Biochemist: The target is a sugar ABC transporter substrate-binding protein from Amycolatopsis, or possibly one domain of it. The site is mostly helical, mixing charged, polar and aromatic side chains.

The target sequence is: MLQAQGPTFLPLTADAAARIGASTVLSRAAEADETANACWTSLLAGCSSAARWGLDTRLRRLSEATSVYVGTRWWFSEGSAHRRRVANAQTCIEEAVTEGDGQEFAKAFMGYDHAMACAVVAAGQGHDRHRRS

The starting nanobody is: EVQLVESGGGLVQPGGSLRLSCAASGYTIIGSDMGWYRQAPGKGREFVAAISSEGNTSYADSVKGRFTISRDNSKNTVYLQMNSLRAEDTAVYYCAAIDYSNPLKEYWGQGTQVTVSS

Here is the predicted structure of the unmutated complex.
């Protein structure tokens, strides 16, 4: 963990953000990854979710940055299926934190990273369409 | 229960003005992106205006320079000032929100009718 120079919990999302050139999305993904590592460490140590509110803030900022990148209406329209998948994955993370289960937290975060990365890729396509018009 | 309730619609002559309000209850809009959409009879819902949680605005080309979106977080309300109204602005206007709290959510109002006719 200490030698991880790239993201541990959000590698797919970070890669997607970098590939589409969404620097703010990438920055928010890095912040969320750092906080996820802290939360995971606390769960493995048997500590209750003291870092939980920090994680919620970081995940919120990542979703907001995606909206800023592609346009505020995207989550309502072209991104609505992605919004639902991201929301479901967020619920799985919350459940793992509530249960104090570090293994389940890591598994849930893999699902979130997949969902959020797909959303970021699709947002890149939507951003390109709106720019071309 | 979260609700978005639009008001301020009505009948107005071409060139007139209306101010729409959207009051939110059951949550605070501070962390949300807010928007206005409209739907004319027999047509799809179209984007009108949006304002981000940070106050950045965007508009459909057809309303730029005539409509202004604003938010008052202390009143938990979003506004659409509509000036220089035209017949083609006739529609049901819907308030919408993206709530970025986890999990990510969307909300829609029931709409308010705006009719522009002589």
């Amino acid at each position: 963990m200490l030698q991880a120079q790239g993201p541990t919990f959000l590698p797919l999302t970070a890669d997607a953000a970098a590939r589409i050139g969404a620097s703010t999305v990438l920055s928010r993904a890095a912040e969320a990854d750092e906080t996820a590592n802290a939360c995971w460490t606390s769960l493995l140590a048997g500590c209750s979710s003291a870092a939980r509110w920090g994680l919620d803030t970081r995940l919120r900022r990542l979703s907001e940055a995606t909206s800023v990148y592609v346009g505020t209406r995207w989550w309502f329209s072209e991104g609505s299926a992605h919004r639902r998948r991201v929301a479901n994955a967020q619920t799985c993370i919350e459940e793992a934190v509530t249960e104090g289960d570090g293994q389940e937290f890591a598994k849930a975060f893999m699902g979130y990273d997949h969902a959020m990365a797909c959303a970021v890729v699709a947002a890149g396509q939507g951003h390109d369409r709106h720019r071309r018009s | 229960e979260v609700q978005l309730v639009e008001s301020g619609g009505g009948l107005v002559q071409p060139g007139g003005s209306l101010r729409l309000s959207c009051a939110a209850s059951g949550y605070t809009i501070i962390g949300s992106d807010m928007g206005w959409y409209r739907q004319a009879p027999g047509k799809g819902r179209e984007f009108v205006a949006a304002i981000s949680s940070e106050g950045n605005t965007s508009y459909a080309d057809s309303v730029k320079g005539r409509f202004t979106i604003s938010r008052d977080n202390s009143k938990n309300t979003v506004y659409l000032q509509m000036n220089s109204l035209r017949a083609e602005d006739t529609a049901v206007y819907y308030c919408a929100a993206i709530d970025y709290s986890n999990p990510l959510k969307e909300y829609w109002g029931q709409g308010t009718q705006v009719t522009v006719s002589s």

Numbering runs sequentially along each chain, with no antibody scheme. What kind of evidence is there?

Structural biologist: Every structure and binding outcome here is a computed prediction, not a measurement. Each candidate carries substitutions in the nanobody and is compared with the best design so far.

Biochemist: Binder Asp33, in CDR1, hydrogen-bonds to target Ser67 and rests against Thr72. Is binding impaired by p.Asp33Trp?

Structural biologist: Yes, severely, in the prediction, and no reliable complex emerges. Tryptophan probably cannot fit where the small carboxylate accepts a hydrogen bond.

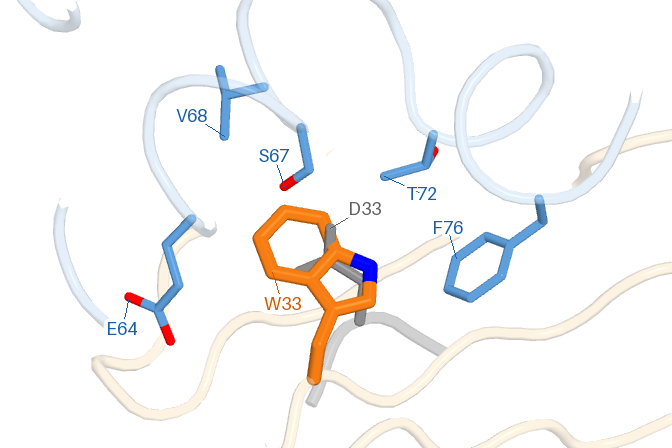
Close-up of p.Asp33Trp near target Ser67 and Thr72, with the old side chain gray, the new one orange and target residues blue. Dashes in these pictures mark polar contacts in a single prediction; a bond that most other predictions lack is treated as absent in the text.

Biochemist: In CDR3, Asn102 hydrogen-bonds to target Asp56 and Gln90, while Pro103 touches target Ala87. Summarise the consequence of p.Asn102Leu and p.Pro103Leu with p.Asp33Asn.

Structural biologist: Greatly reduced predicted binding, with no dependable placement. Leucine cannot make asparagine's side-chain hydrogen bonds, but any of the substitutions could be responsible.

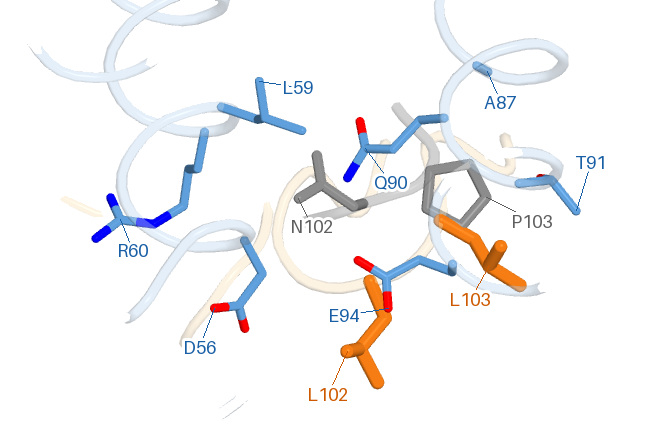
Substitutions p.Asn102Leu and p.Pro103Leu near target Asp56, Ala87 and Gln90.

Biochemist: CDR3's Tyr107 has no lasting target contact. How does p.Tyr107Trp, with p.Asn102Met and p.Pro103Ile, stack up against the best design so far?

Structural biologist: Far behind on predicted binding, its position unresolved. Greasy side chains may suit the target's polar Gln90 neighbourhood poorly, though nothing isolates that effect.

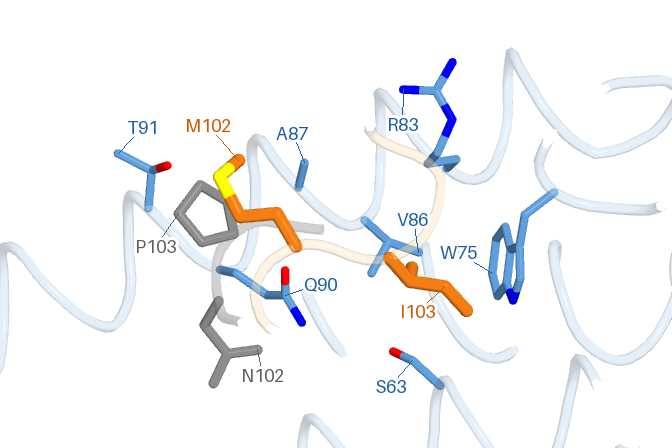
Substitutions p.Pro103Ile and p.Asn102Met laid onto the earlier pose, near target Ala87 and Gln90.

Biochemist: CDR2's Ser53 only grazes target Glu64. What do p.Ser53Ala, p.Asp33Phe and p.Asn102Asp mean for target engagement?

Structural biologist: Much weaker engagement is expected, and the docking is uncertain. Phenylalanine cannot hydrogen-bond to target Ser67, and the new aspartate might repel target Asp56.

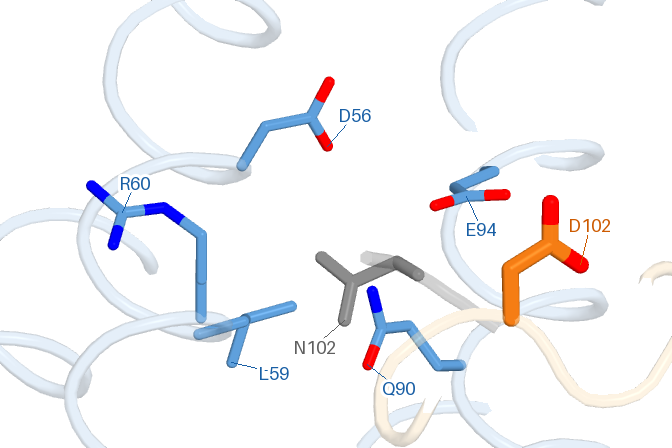
Substitution p.Asn102Asp near target Asp56, Arg60 and Gln90.

Biochemist: CDR3's Glu106 lies against target Arg83 and forms a salt bridge with it. Does p.Glu106Asp make a better binder?

Structural biologist: No, a far worse one by prediction, without a trustworthy pose. The charge is unchanged, so reach probably matters: aspartate is one methylene shorter.

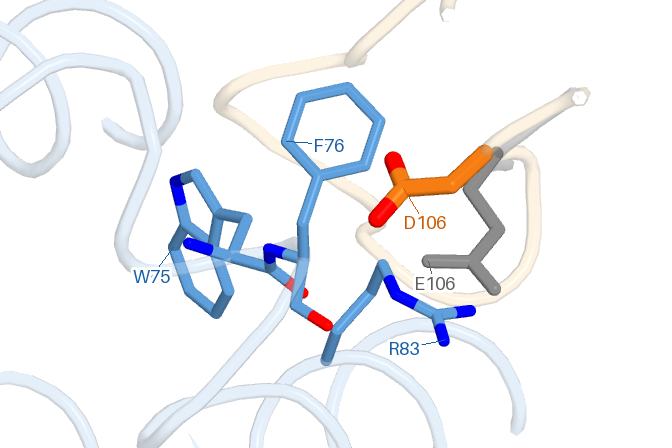
Substitution p.Glu106Asp laid onto the earlier pose, near target Phe76 and Arg83.

Biochemist: Neither Ser58 in CDR2 nor Ser101 in CDR3 keeps hold of the target. Do p.Ser58Gly and p.Ser101Val, with p.Asp33Lys, improve or worsen binding?

Structural biologist: They worsen predicted binding sharply, leaving no convincing complex. Lysine reverses the charge beside target Ser67 and cannot accept its hydrogen bond, although the other substitutions could contribute.

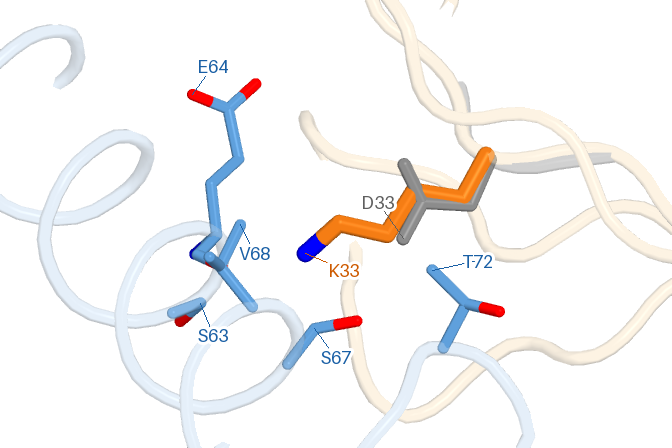
Substitution p.Asp33Lys laid onto the earlier pose, near target Glu64, Ser67 and Thr72.

Biochemist: Returning to the binder's partners for target Ser67 and Arg83, is binding impaired by p.Asp33Asn and p.Glu106Trp, with p.Ser58Asn?

Structural biologist: Yes, heavily, as modelled, and no orientation is credible. Both carboxylates disappear, and losing the salt bridge is one plausible cause.

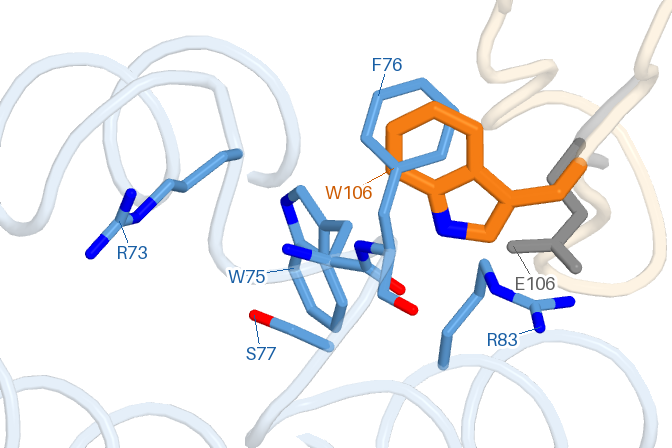
Substitution p.Glu106Trp laid onto the earlier pose, near target Trp75, Phe76 and Arg83.

Biochemist: CDR3's Ile98 sits against target Trp75 and Phe76, while CDR1's Gly31 brushes target Glu64. What follows from p.Ile98Met and p.Gly31Arg, with p.Ser58Leu?

Structural biologist: Much reduced computed binding, with the arrangement in doubt. Flexible methionine may fit those rings less snugly than branched isoleucine, but its effect is not separable.

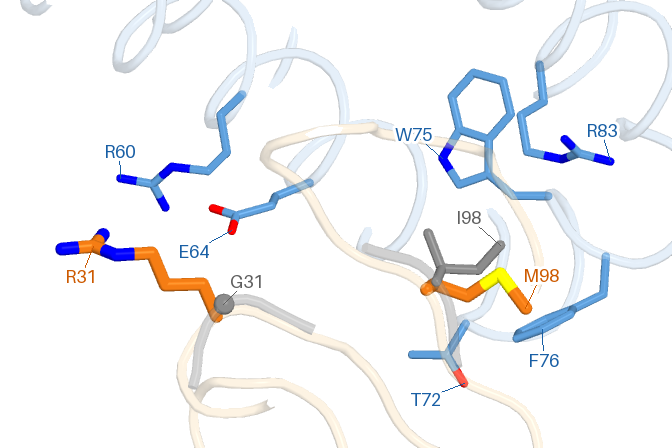
Substitutions p.Ile98Met and p.Gly31Arg laid onto the earlier pose, near target Glu64, Trp75 and Phe76.

Biochemist: CDR3's Leu104 nestles against target Trp75 and Arg83, its backbone hydrogen-bonding to Gln90. How does p.Leu104Phe stack up?

Structural biologist: Behind the best design so far in predicted binding. The ring touches target Ser63, Trp75, Arg83, Val86 and Ala87, but the backbone hydrogen bond disappears. Its bulk may displace the loop.

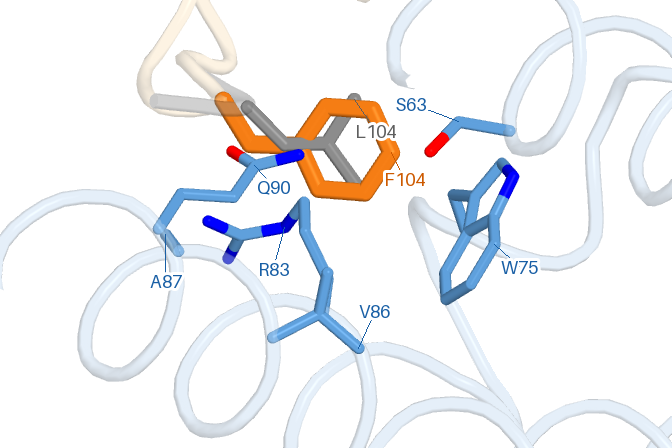
Substitution p.Leu104Phe among target Ser63, Trp75, Arg83, Val86 and Ala87.

Biochemist: CDR2's Ser52 skims target Thr72, as Ser53 does Glu64. What would you predict for p.Ser52Thr and p.Ser53Arg, with p.Asp33Asn?

Structural biologist: Probably much weaker engagement, with no secure docking. Arginine could in principle pair with target Glu64, but any benefit is hidden, perhaps by crowding or the loss of binder Asp33.

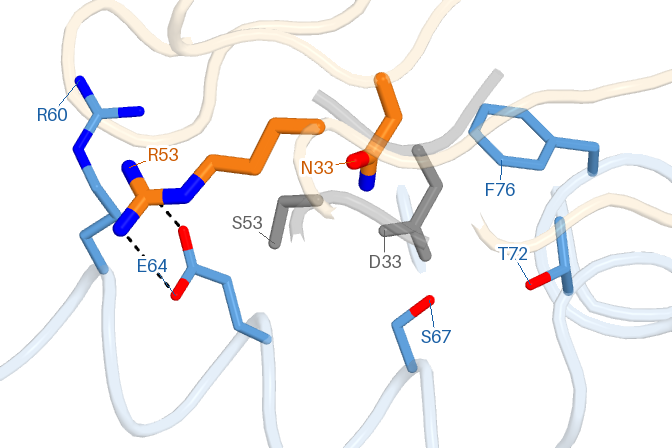
Substitutions p.Asp33Asn and p.Ser53Arg near target Glu64, Ser67 and Thr72.

Biochemist: CDR3's Ala97 just reaches target Phe76, near the packing of binder Ile98 and Leu104. Do p.Ala97Leu, p.Ile98Phe and p.Leu104Val make a better binder?

Structural biologist: No, a much worse one is predicted, and its placement is unreliable. All remain hydrophobic, which suggests that shape matters around the target's aromatic rings.

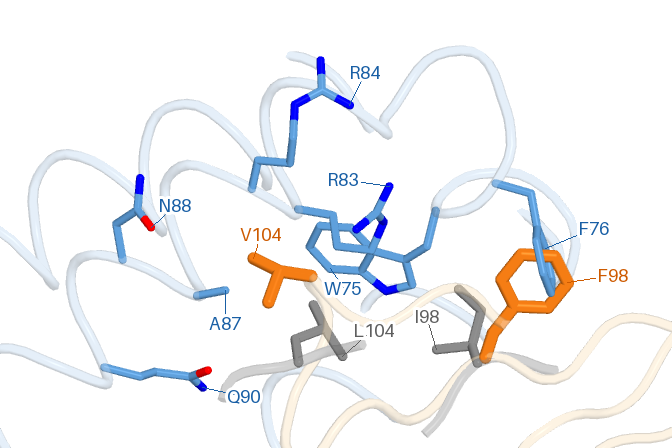
Substitutions p.Leu104Val and p.Ile98Phe laid onto the earlier pose, near target Trp75, Phe76 and Arg83.

Biochemist: Back to binder Gly31, at the fringe of target Glu64. Does p.Gly31Glu improve or worsen binding?

Structural biologist: It greatly worsens predicted binding, and no clear pose results. The slight original contact does not explain this; a long side chain may simply fit this arrangement badly.

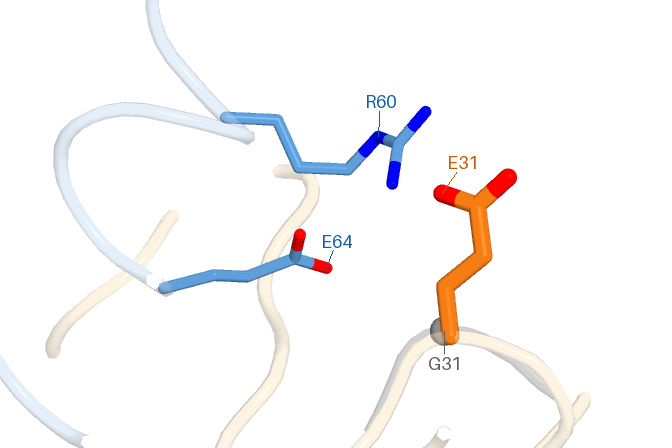
Substitution p.Gly31Glu laid onto the earlier pose, near target Arg60 and Glu64.

Biochemist: Binder Pro103 leans on target Ala87. Is binding impaired by p.Pro103Ala?

Structural biologist: Not at all; predicted binding is greatly enhanced, making this the best design so far. Ala103 meets target Gln90, and the pose shifts. Binder Asp33 and framework Phe47 now touch target Phe76, whose backbone hydrogen-bonds to framework Tyr37.

In exchange, binder Ala96 leaves target Phe76, binder Ile98 leaves target Trp75, and binder Asn102 loses its hydrogen bond to target Asp56. Removing proline's ring probably lets CDR3 relax and the nanobody reseat itself.

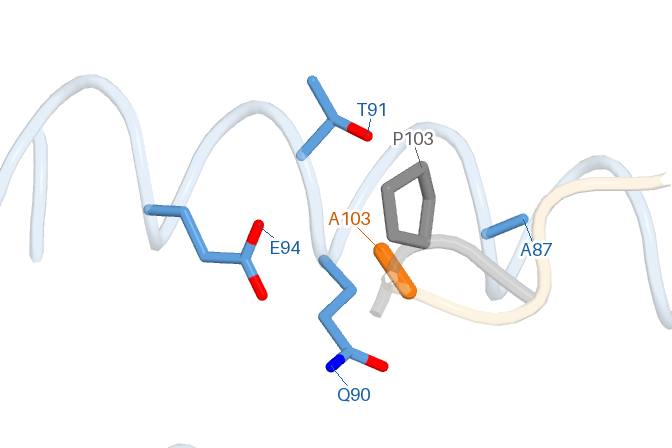
Substitution p.Pro103Ala near target Ala87, Gln90 and Thr91.

Biochemist: With Ala103 carried forward, binder Gly31 and CDR2's Glu54 and Thr57 have no lasting target contacts. Summarise the consequence of p.Gly31Asp, p.Glu54Gly and p.Thr57Pro.

Structural biologist: Enhanced predicted binding, so all three join the best design so far. The contacts do not explain it: Gly54 and Pro57 make no steady ones, and Asp31 sits near the like-charged target Glu64. Glycine and proline might favor a useful CDR2 shape, but no substitution can be credited individually.

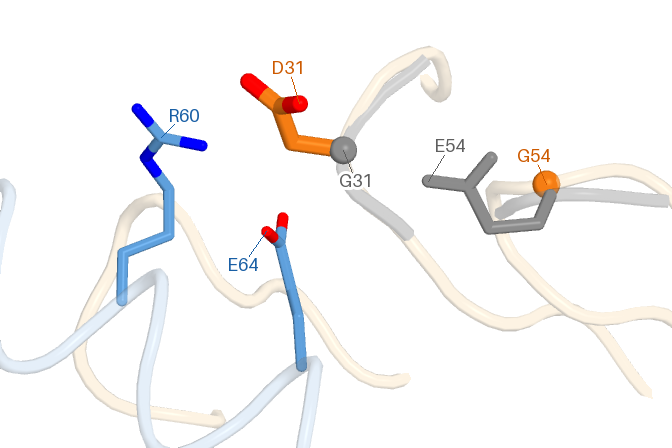
Substitutions p.Gly31Asp and p.Glu54Gly, with target Arg60 and Glu64.

Biochemist: CDR3's Tyr100 now lies along target Arg60, Ser63 and Glu64, hydrogen-bonding to Ser67 and Trp75. Binder Leu104 touches target Ser63 and Ala87. How do p.Tyr100Trp and p.Leu104Tyr, with p.Asp33Asn, stack up?

Structural biologist: Far behind in predicted binding, with no believable complex. Tryptophan lacks tyrosine's hydroxyl, and both larger side chains may crowd the site. The loss of binder Asp33 also clouds the cause.

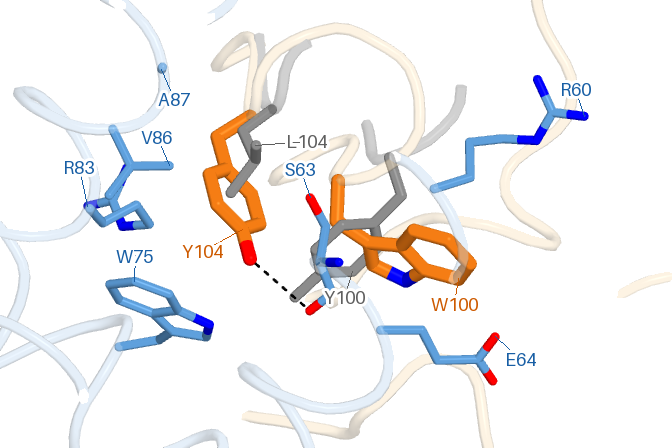
Substitutions p.Leu104Tyr and p.Tyr100Trp near target Arg60, Ser63, Trp75 and Ala87.

Biochemist: Binder Asp33 holds target Ser67, Thr72 and Phe76. Binder Ser52 and Ser58 graze target Thr72, the latter also Arg73. Predict the consequence of p.Asp33Thr, p.Ser52Asn and p.Ser58Asn.

Structural biologist: Probably much weaker engagement. Thr33 keeps only target Thr72, Asn52 brushes target Val68, and Asn58 holds nothing steadily. Binder Ala96, Ile98 and Glu106 regain packing on target Phe76, Trp75 and Arg83, respectively.

However, binder Phe47 leaves target Phe76, binder Tyr100 loses its hydrogen bond to target Trp75, and framework Asp61's salt bridge to target Arg73 breaks. This suggests a slide toward the starting arrangement.

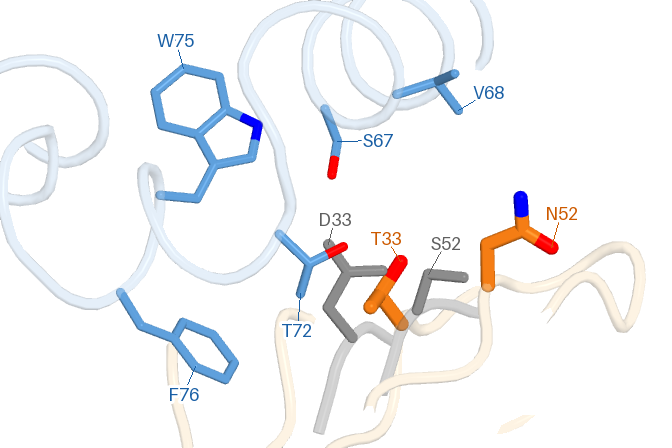
Substitutions p.Asp33Thr and p.Ser52Asn near target Ser67, Val68, Thr72 and Phe76.

Biochemist: Binder Ala103 rests on target Gln90. Does p.Ala103Asp make a better binder?

Structural biologist: No, a worse one, according to the prediction. Aspartate keeps that contact and adds a hydrogen bond to Gln90, but approaches target Glu94, and binder Asp61 loses target Arg73. Repulsion from Glu94 may outweigh the new bond.

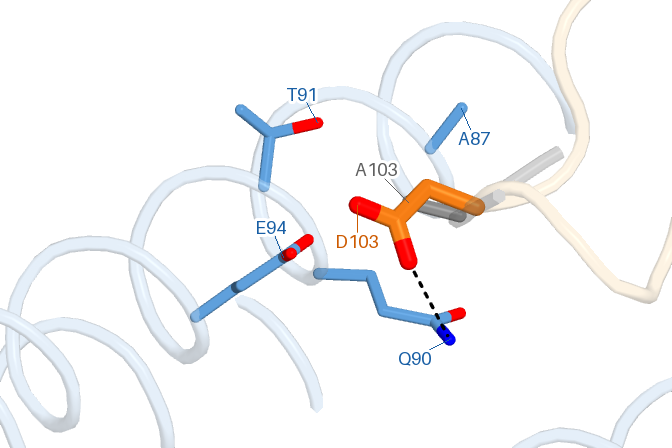
Substitution p.Ala103Asp near target Gln90 and Glu94.

Biochemist: In CDR2, Ala50 sits against target Thr72 and Phe76, and Ile51 skims Thr72. Binder Leu104 still touches target Ser63 and Ala87. Do p.Ala50Thr, p.Ile51Asn and p.Leu104His improve or worsen binding?

Structural biologist: They worsen predicted binding greatly. His104 hydrogen-bonds to target Ser63 and touches Ser63, Arg83 and Ala87, while binder Tyr100 gains packing on target Ser67. But Thr50 keeps only target Thr72, and Asn51 drifts clear. Binder Phe47 loses target Phe76, and binder Asp61 loses target Arg73. A looser hold around Phe76 may be the cost.

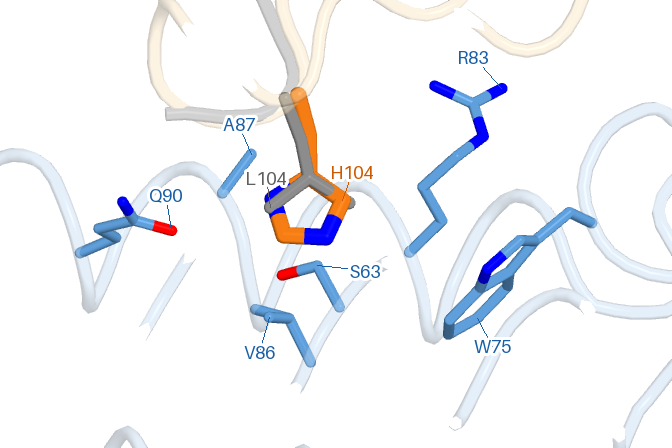
Substitution p.Leu104His near target Ser63, Arg83 and Ala87.

Biochemist: Which design is best overall?

Structural biologist: The one combining p.Pro103Ala with p.Gly31Asp, p.Glu54Gly and p.Thr57Pro. Its predicted binding is far better than the starting design's, and its interface is modelled with confidence.

Its sequence is: EVQLVESGGGLVQPGGSLRLSCAASGYTIIDSDMGWYRQAPGKGREFVAAISSGGNPSYADSVKGRFTISRDNSKNTVYLQMNSLRAEDTAVYYCAAIDYSNALKEYWGQGTQVTVSS

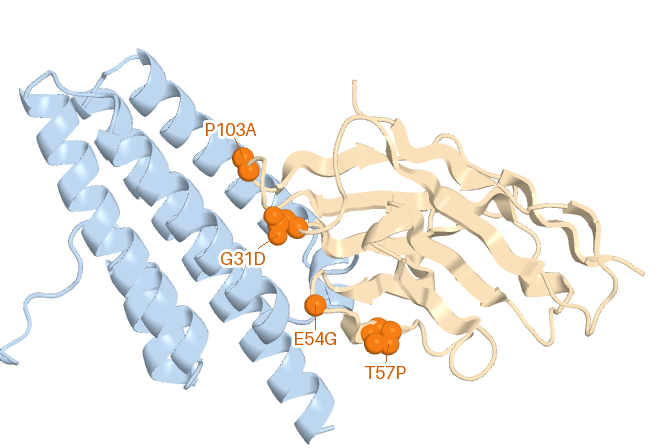
The whole final complex, with the target pale blue, the binder pale orange and side chains that differ from the start as orange spheres.

Biochemist: What does this target want from a binder?

Structural biologist: The predictions favor enclosing target Phe76 with binder Asp33, Tyr37, Phe47, Ala50 and Ile98, so the framework matters alongside the loops. They favor Asp33 and Tyr100 as hydrogen-bond partners for target Ser67, with Tyr100 also reaching target Trp75. Acidic side chains suit the target's arginines: binder Asp61 pairs with Arg73, and binder Glu106, apparently needing its full length, pairs with Arg83 and Arg84.

In CDR3, they favor small, uncharged alanine at 103 against target Gln90, and leucine at 104 against target Ser63 and Ala87. Binder Asp31, Gly54 and Pro57 are supported only as a group.

The single substitutions argue against tryptophan at 33, proline or aspartate at 103 and, in the starting pose, glutamate at 31, phenylalanine at 104 and aspartate at 106. An extra local contact is not enough: the predictions favor side chains that preserve the seating of the whole nanobody.